# Mutating a minibinder against a bacterial glycosyltransferase

The target was a bacterial family 2 glycosyltransferase, possibly just one domain of it. Its binding site comprised a β-strand, a neighboring helix and adjoining loops.

Target sequence: MMDNFPSVSIVIVNLNGKHHLHDCFQSIQRLNYPKDKIEVILVDNGSTDGSVEYVSKKFSWVKLICN

Starting minibinder, 88 residues: MLRFRFRIDFPGDIRVEIEFEIDDNGNLRVTRPVARRGDRPDPDIAAFYADLLRSAYRRVLNEDGDPRFSWEKVQEFMQEFLDEVARQ

Predicted complex (target, then binder):
Amino acid sequence: MMDNFPSVSIVIVNLNGKHHLHDCFQSIQRLNYPKDKIEVILVDNGSTDGSVEYVSKKFSWVKLICN
Amino acid sequence: MLRFRFRIDFPGDIRVEIEFEIDDNGNLRVTRPVARRGDRPDPDIAAFYADLLRSAYRRVLNEDGDPRFSWEKVQEFMQEFLDEVARQ
Repeated sequence: MMDNFPSVSIVIVNLNGKHHLHDCFQSIQRLNYPKDKIEVILVDNGSTDGSVEYVSKKFSWVKLICN
Repeated sequence: MLRFRFRIDFPGDIRVEIEFEIDDNGNLRVTRPVARRGDRPDPDIAAFYADLLRSAYRRVLNEDGDPRFSWEKVQEFMQEFLDEVARQ
């Protein structure tokens, strides 16, 4: 098979992990892979540390699901 | 706590999923990949990607002389894995 770029979904499940989110999403942003082939989804399971507000403000390209 | 789920959709109705977690001590934990063709589990594909993941893990997380986790190592791990995925 020749080189190909399958679709990749990166799902991050977060609970009070705000202190990791900057580096996490920056690391994903720096990946050498076609950006139209990656989607990034944050699933927040009820964080109380400001995670959701932080991501919605600083990483608006991330799809946010609040449970 | 953060858990990462990579879901890769290949032609032929093939899906591979891997999950790894950064625990409260900053350690990276990786689960065995799950793969399916259509609605049926495919353990041969899962084993193939388990070998790819192990190889990427060893190259990035075990060989630099510093045993501690870092986001630079995680980024390199993700990149190495995606490079191998793209070569399939």

No binding measurements enter this account; all structures and outcomes were computed.

The binder's first strand paired with the target's strand, while its second helix and the preceding loop lay against the target's helix and loops. Each mutant was made from, and compared with, the best design so far, called the template. Residues belong to the binder unless introduced as the target's.

## 1. p.Arg7Glu, p.Tyr49Asp, p.Trp71Phe

Strand residue Arg7 touched target Ser9, loop residue Trp71 rested on target His20, Asp23 and Cys24, and Tyr49, in the first helix, had no steady target contact. When these mutations were modeled, the complex was greatly destabilized.

Glu7 kept only the backbone hydrogen bond, while Phe71 retained tryptophan's partners. The smaller ring may have fitted less well, or Asp49 may have disturbed the binder's fold.

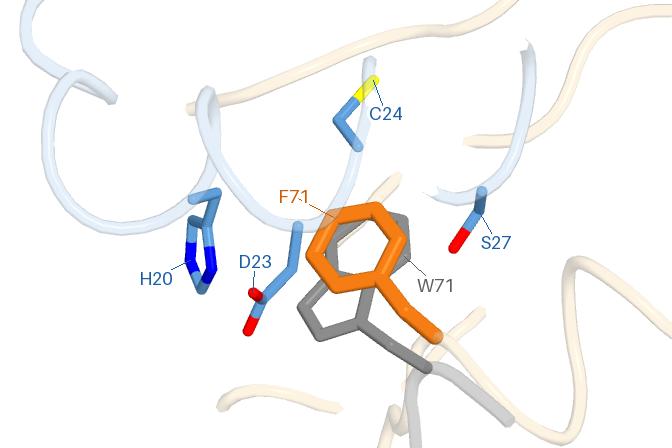
Position 71 before (gray) and after (orange) p.Trp71Phe, with target His20, Asp23, Cys24 and Ser27 in blue. Throughout, dashed lines are the polar contacts of just the one model drawn; a bond that most other predictions lack is treated as absent in the text.

## 2. p.Arg7His, p.Gln79Asp, p.Arg87Lys

Arg7 changed alongside two second-helix residues: Gln79, which touched target Leu31 and Asn32 and hydrogen-bonded to the latter's backbone, and Arg87, which grazed target Asp3. The prediction marked this mutant as probably a worse binder.

Asp79 kept the hydrogen bond but stopped packing against target Asn32, perhaps because it was shorter. His7, Met78 and Leu82 also lost contacts.

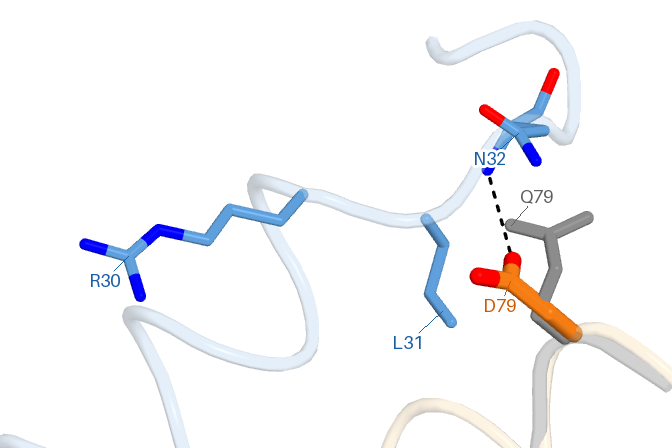
p.Gln79Asp beside target Arg30, Leu31 and Asn32.

## 3. p.Arg7Met, p.Gln79Ile, p.Arg87Leu

The same residues, facing the target's strand and loops, became hydrophobic. Predicted binding worsened.

Met7 preserved arginine's contacts and Leu87 grazed target Met2, but Ile79 only brushed target Leu31. Isoleucine's side chain cannot replace glutamine's hydrogen bond, a plausible cost, although the binder's N-terminus lost contacts too.

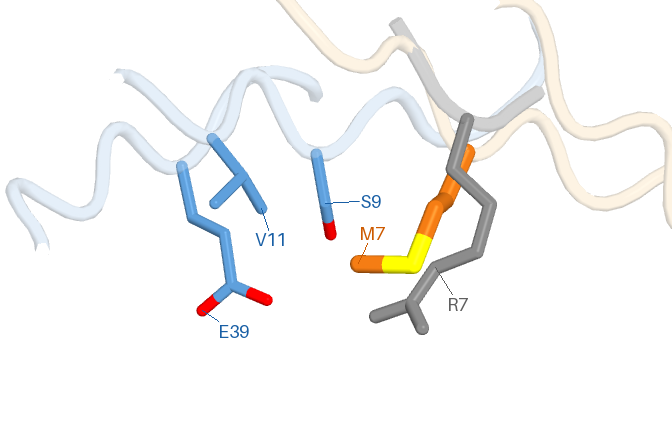
p.Arg7Met beside target Ser9, Val11 and Glu39.

## 4. p.Arg7Glu, p.Tyr57Phe, p.Pro67Gly

Arg7 lay against target Ser9; helical Tyr57 and loop residue Pro67 made no lasting target contact. With these mutations, the binder was predicted to be an essentially unchanged partner.

Glu7 again kept just the backbone bond, suggesting that it alone did not explain the first mutant's decline.

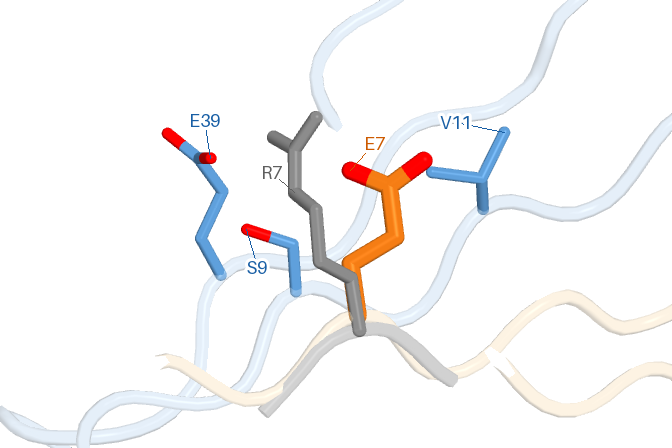
p.Arg7Glu beside target Ser9, Val11 and Glu39.

## 5. p.Leu2Asn, p.Arg3Glu, p.Trp71Phe

Leu2 touched target Asn14, His20, Leu21 and Cys24, Arg3 paired with target Val13, and Trp71 met the target helix. Of template and mutant, the better predicted binder was the mutant, and all three mutations were carried forward.

Asn2 made no steady contact, and Phe71 kept tryptophan's partners. Along the strand, Glu3, Arg5 and Phe6 gained packing against target Val13, Val11 and Val8, respectively. Closer strand pairing may have outweighed the loss of leucine's contacts.

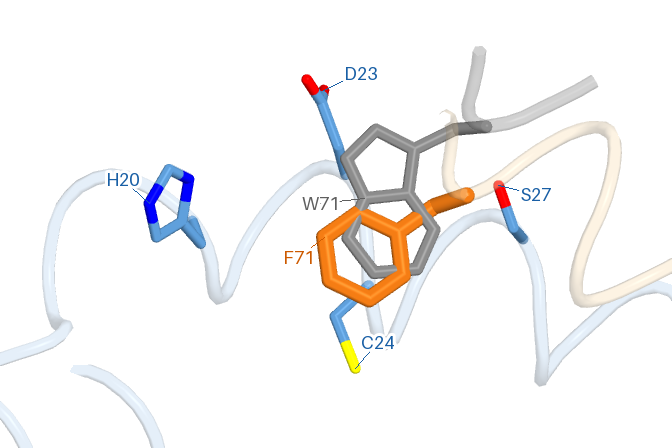
p.Trp71Phe beside target His20, Asp23, Cys24 and Ser27.

## 6. p.Phe4Met, p.Arg5Met, p.Ala86Val

Phe4, Arg5 and Ala86 contacted target Ile12, Val11 and Phe5, respectively. The mutant was predicted to be affinity-preserving, and the template stood.

Each replacement kept its partner, suggesting that these nonpolar surfaces accepted several side-chain shapes.

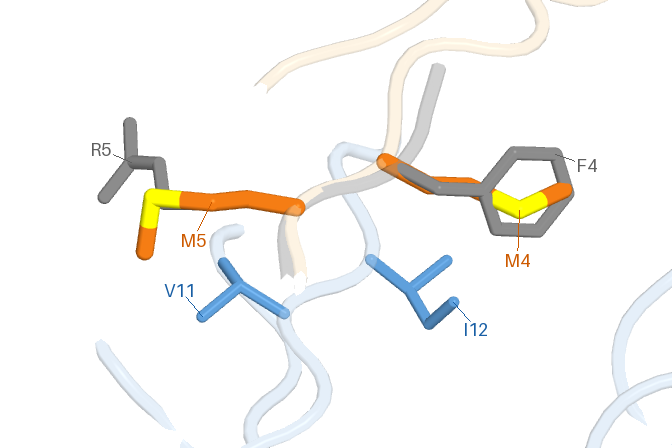
p.Arg5Met and p.Phe4Met beside target Val11 and Ile12.

## 7. p.Phe10Tyr

Strand residue Phe10 rested on target Pro6. When tyrosine was modeled there, the complex was essentially unaffected, and the mutation was not kept.

The ring still met the proline; its added hydroxyl apparently contributed little.

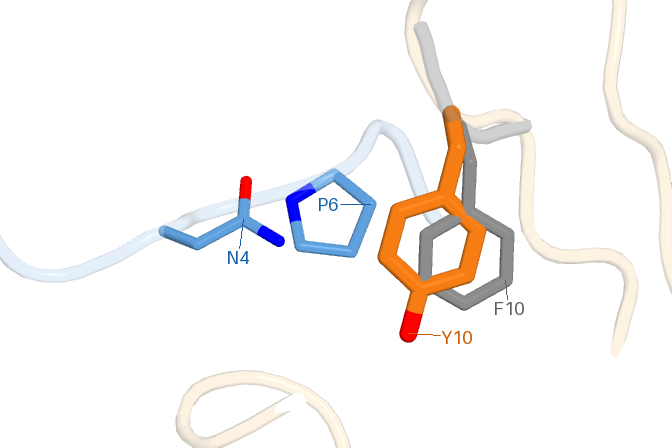
p.Phe10Tyr beside target Asn4 and Pro6.

## 8. p.Glu72Asn, p.Gln79Arg

Loop residue Glu72 grazed target Ser27 and Arg30, while Gln79 engaged target Leu31 and Asn32. The prediction marked this mutant as probably a far worse binder.

Asn72 remained peripheral, but Arg79 lost the hydrogen bond and merely brushed target Leu31. The longer, charged side chain probably fitted poorly against this loop, though its effect was not isolated.

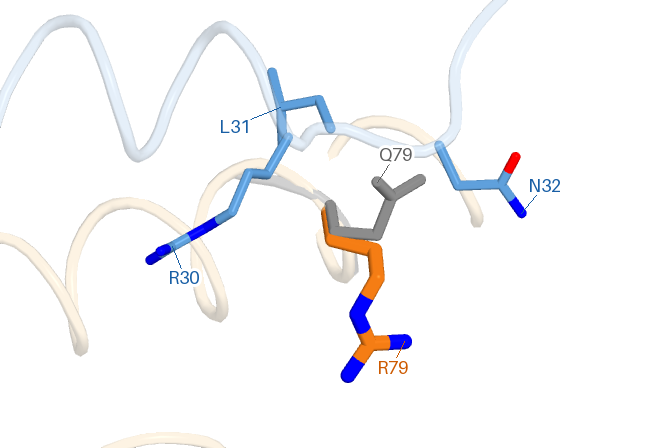
p.Gln79Arg beside target Arg30, Leu31 and Asn32.

## 9. p.Phe71Trp

Phe71, which touched target His20, Asp23 and Cys24, reverted to tryptophan. Predicted binding improved, and this mutant became the template.

Trp71 contacted target Asp23 and Cys24, and Ala86 regained a backbone bond to target Asn4. The local contacts did not explain the gain, although the larger ring may have covered the helix better. By inference, the fifth mutant had improved despite its phenylalanine.

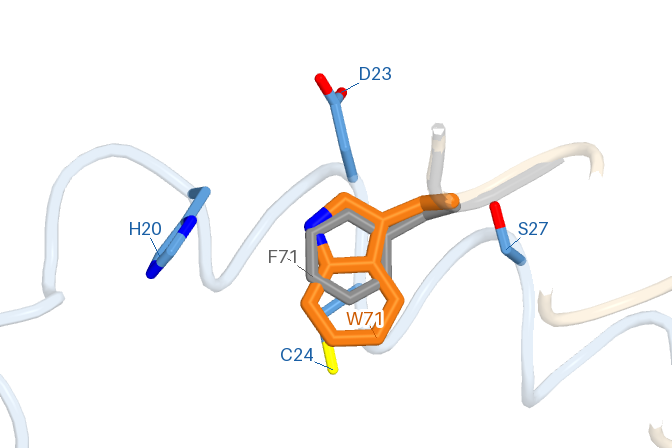
p.Phe71Trp beside target His20, Asp23, Cys24 and Ser27.

## 10. p.Arg5Ile, p.Arg7Ser, p.Asp9Glu

Arg5, Arg7 and Asp9 paired through their backbones with target Val11, Ser9 and Ser7. So mutated, the binder was predicted to be a much looser partner.

The backbone bonds survived and Ser7 packed against target Ser9, but Ile5 and Leu82 lost packing against target Val11 and Val8, respectively. These modest shifts did not readily explain so large a decline.

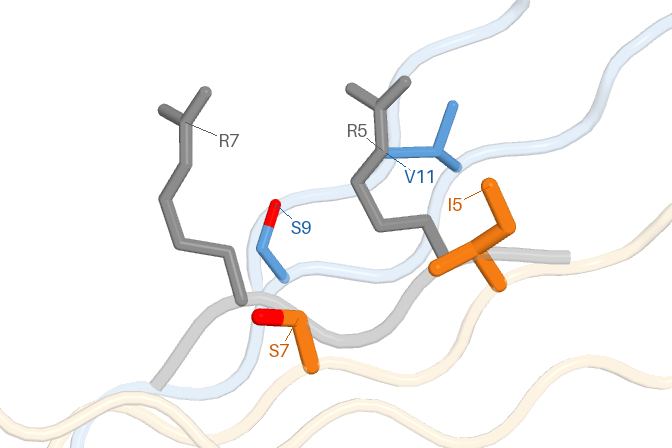
p.Arg7Ser and p.Arg5Ile beside target Ser9 and Val11.

## 11. p.Arg5Glu, p.Gln75Asp

Arg5 lay against target Val11, and Gln75, in the second helix, against target Ser27. Between template and mutant, the prediction favored the mutant, so both mutations were carried forward.

Glu5 preserved arginine's contacts. Asp75 hydrogen-bonded to target Ser27, packed against it and target Leu31, and formed a salt bridge with target Arg30. A carboxylate meeting both a hydroxyl and a positive charge offered the likeliest explanation, though Glu5 may have contributed.

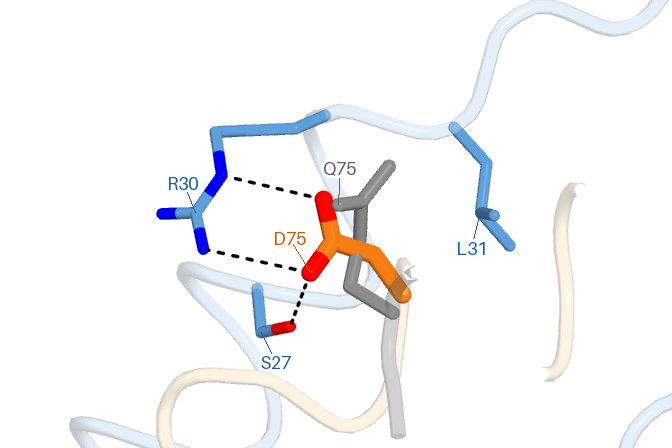
p.Gln75Asp beside target Ser27, Arg30 and Leu31.

## 12. p.Arg7Asn, p.Glu72Lys

Arg7 now touched target Ser9 and Val11, while Glu72 sat near the like-charged target Asp23. The mutant was classed as preserving predicted affinity and was not adopted.

Lys72 removed the like-charge pairing and kept the backbone bonds to target Ser27 and Arg30, while Asn7 lost its packing. The effects may have canceled, or both may have been small.

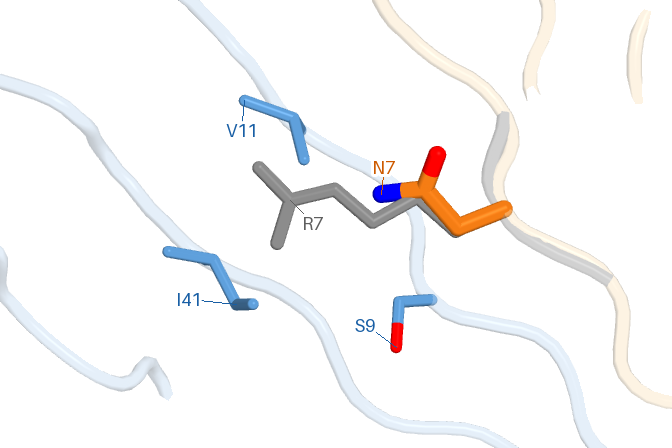
p.Arg7Asn beside target Ser9, Val11 and Ile41.

## 13. p.Phe4Leu

Phe4 leaned on target Ile12. With leucine there, predicted binding held, and the template was retained.

Leu4 kept that contact, as methionine had, suggesting that an aromatic ring was dispensable.

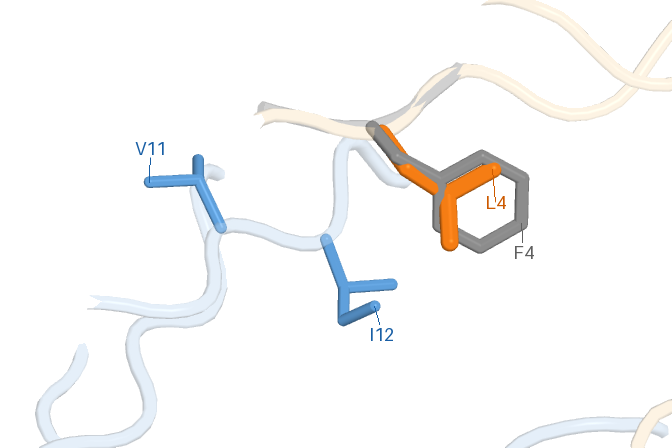
p.Phe4Leu beside target Val11 and Ile12.

## 14. p.Phe10Met, p.Val85Ile

Phe10 and helical Val85 both touched target Pro6. When the pair of mutations was modeled, the complex was about as stable, and neither was kept.

Met10 maintained the contact, whereas Ile85 only skimmed target Asn4, Pro6, Val8 and Tyr33. This end of the interface seemed tolerant of nonpolar exchanges.

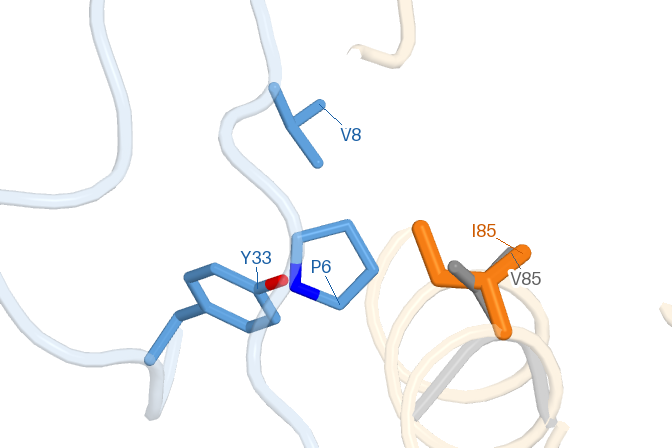
p.Val85Ile beside target Pro6, Val8 and Tyr33.

## 15. p.Val74Ile, p.Gln79Arg, p.Leu82Tyr

Along the second helix, Val74 contacted target Ser27 and Ile28, Gln79 target Leu31 and Asn32, and Leu82 target Val8 and Tyr33. The prediction marked this mutant as probably a much poorer binder.

Tyr82 kept leucine's partners, but Ile74 touched only target Ser27, Arg79 again lacked the hydrogen bond, and Glu72 lost contacts. The added bulk may have shifted the helix and preceding loop.

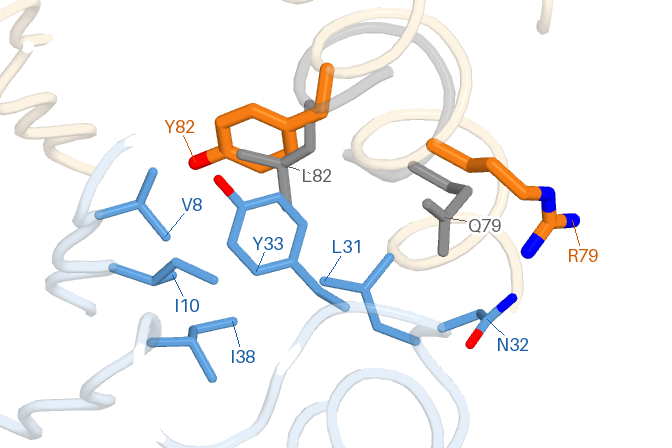
p.Leu82Tyr and p.Gln79Arg beside target Val8, Leu31, Asn32 and Tyr33.

## 16. p.Glu72Arg, p.Leu82Thr

Glu72 contacted target Asp23, Ser27 and Arg30, and Leu82 lay against target Val8 and Tyr33. Predicted binding worsened sharply.

Arg72 made no steady contact, Thr82 reached only target Tyr33, and Val74 lost its hold on the target helix. A displaced loop and reduced hydrophobic packing probably outweighed a new salt bridge between Arg7 and target Glu39.

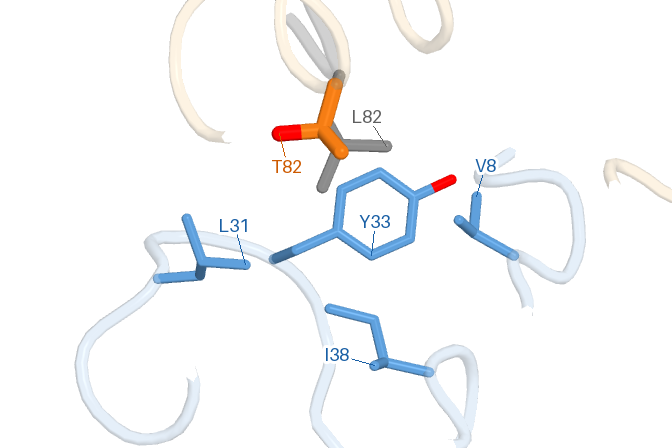
p.Leu82Thr beside target Val8, Leu31, Tyr33 and Ile38.

## What the predictions favored

The best design was mutant 11, carrying p.Leu2Asn, p.Arg3Glu, p.Arg5Glu and p.Gln75Asp. Its interface was modeled with confidence, and its predicted binding far surpassed the starting design's.

Final sequence: MNEFEFRIDFPGDIRVEIEFEIDDNGNLRVTRPVARRGDRPDPDIAAFYADLLRSAYRRVLNEDGDPRFSWEKVDEFMQEFLDEVARQ

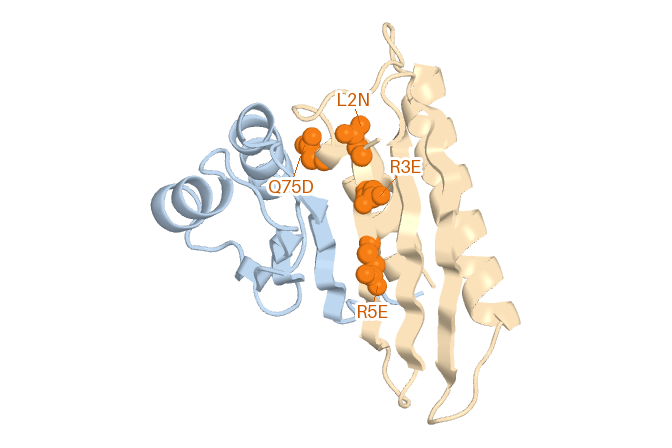
The final complex, with the target pale blue, the binder pale orange and side chains differing from the start as orange spheres.

The predictions favored a binder strand paired through positions 3, 5, 7 and 9 with target Val13, Val11, Ser9 and Ser7. Nonpolar side chains at 4, 6, 8 and 10 covered target Ile12, Ile10, Val8 and Pro6, with latitude at 4 and 10. Asn2, Glu3 and Glu5 accompanied gains but were never tested singly.

Against the target's helix and following loop, the predictions preferred tryptophan over phenylalanine at 71, aspartate at 75 facing target Ser27 and Arg30, and glutamine at 79 reaching target Asn32. Hydrophobic Val74, Met78 and Leu82 completed this face.

The changes to avoid, on the evidence of combined mutations, were replacing Gln79, crowding the second helix, and introducing Arg72 with a small polar residue at 82. Mutating positions 5, 7 and 9 together also showed that intact backbone pairing alone did not preserve predicted binding.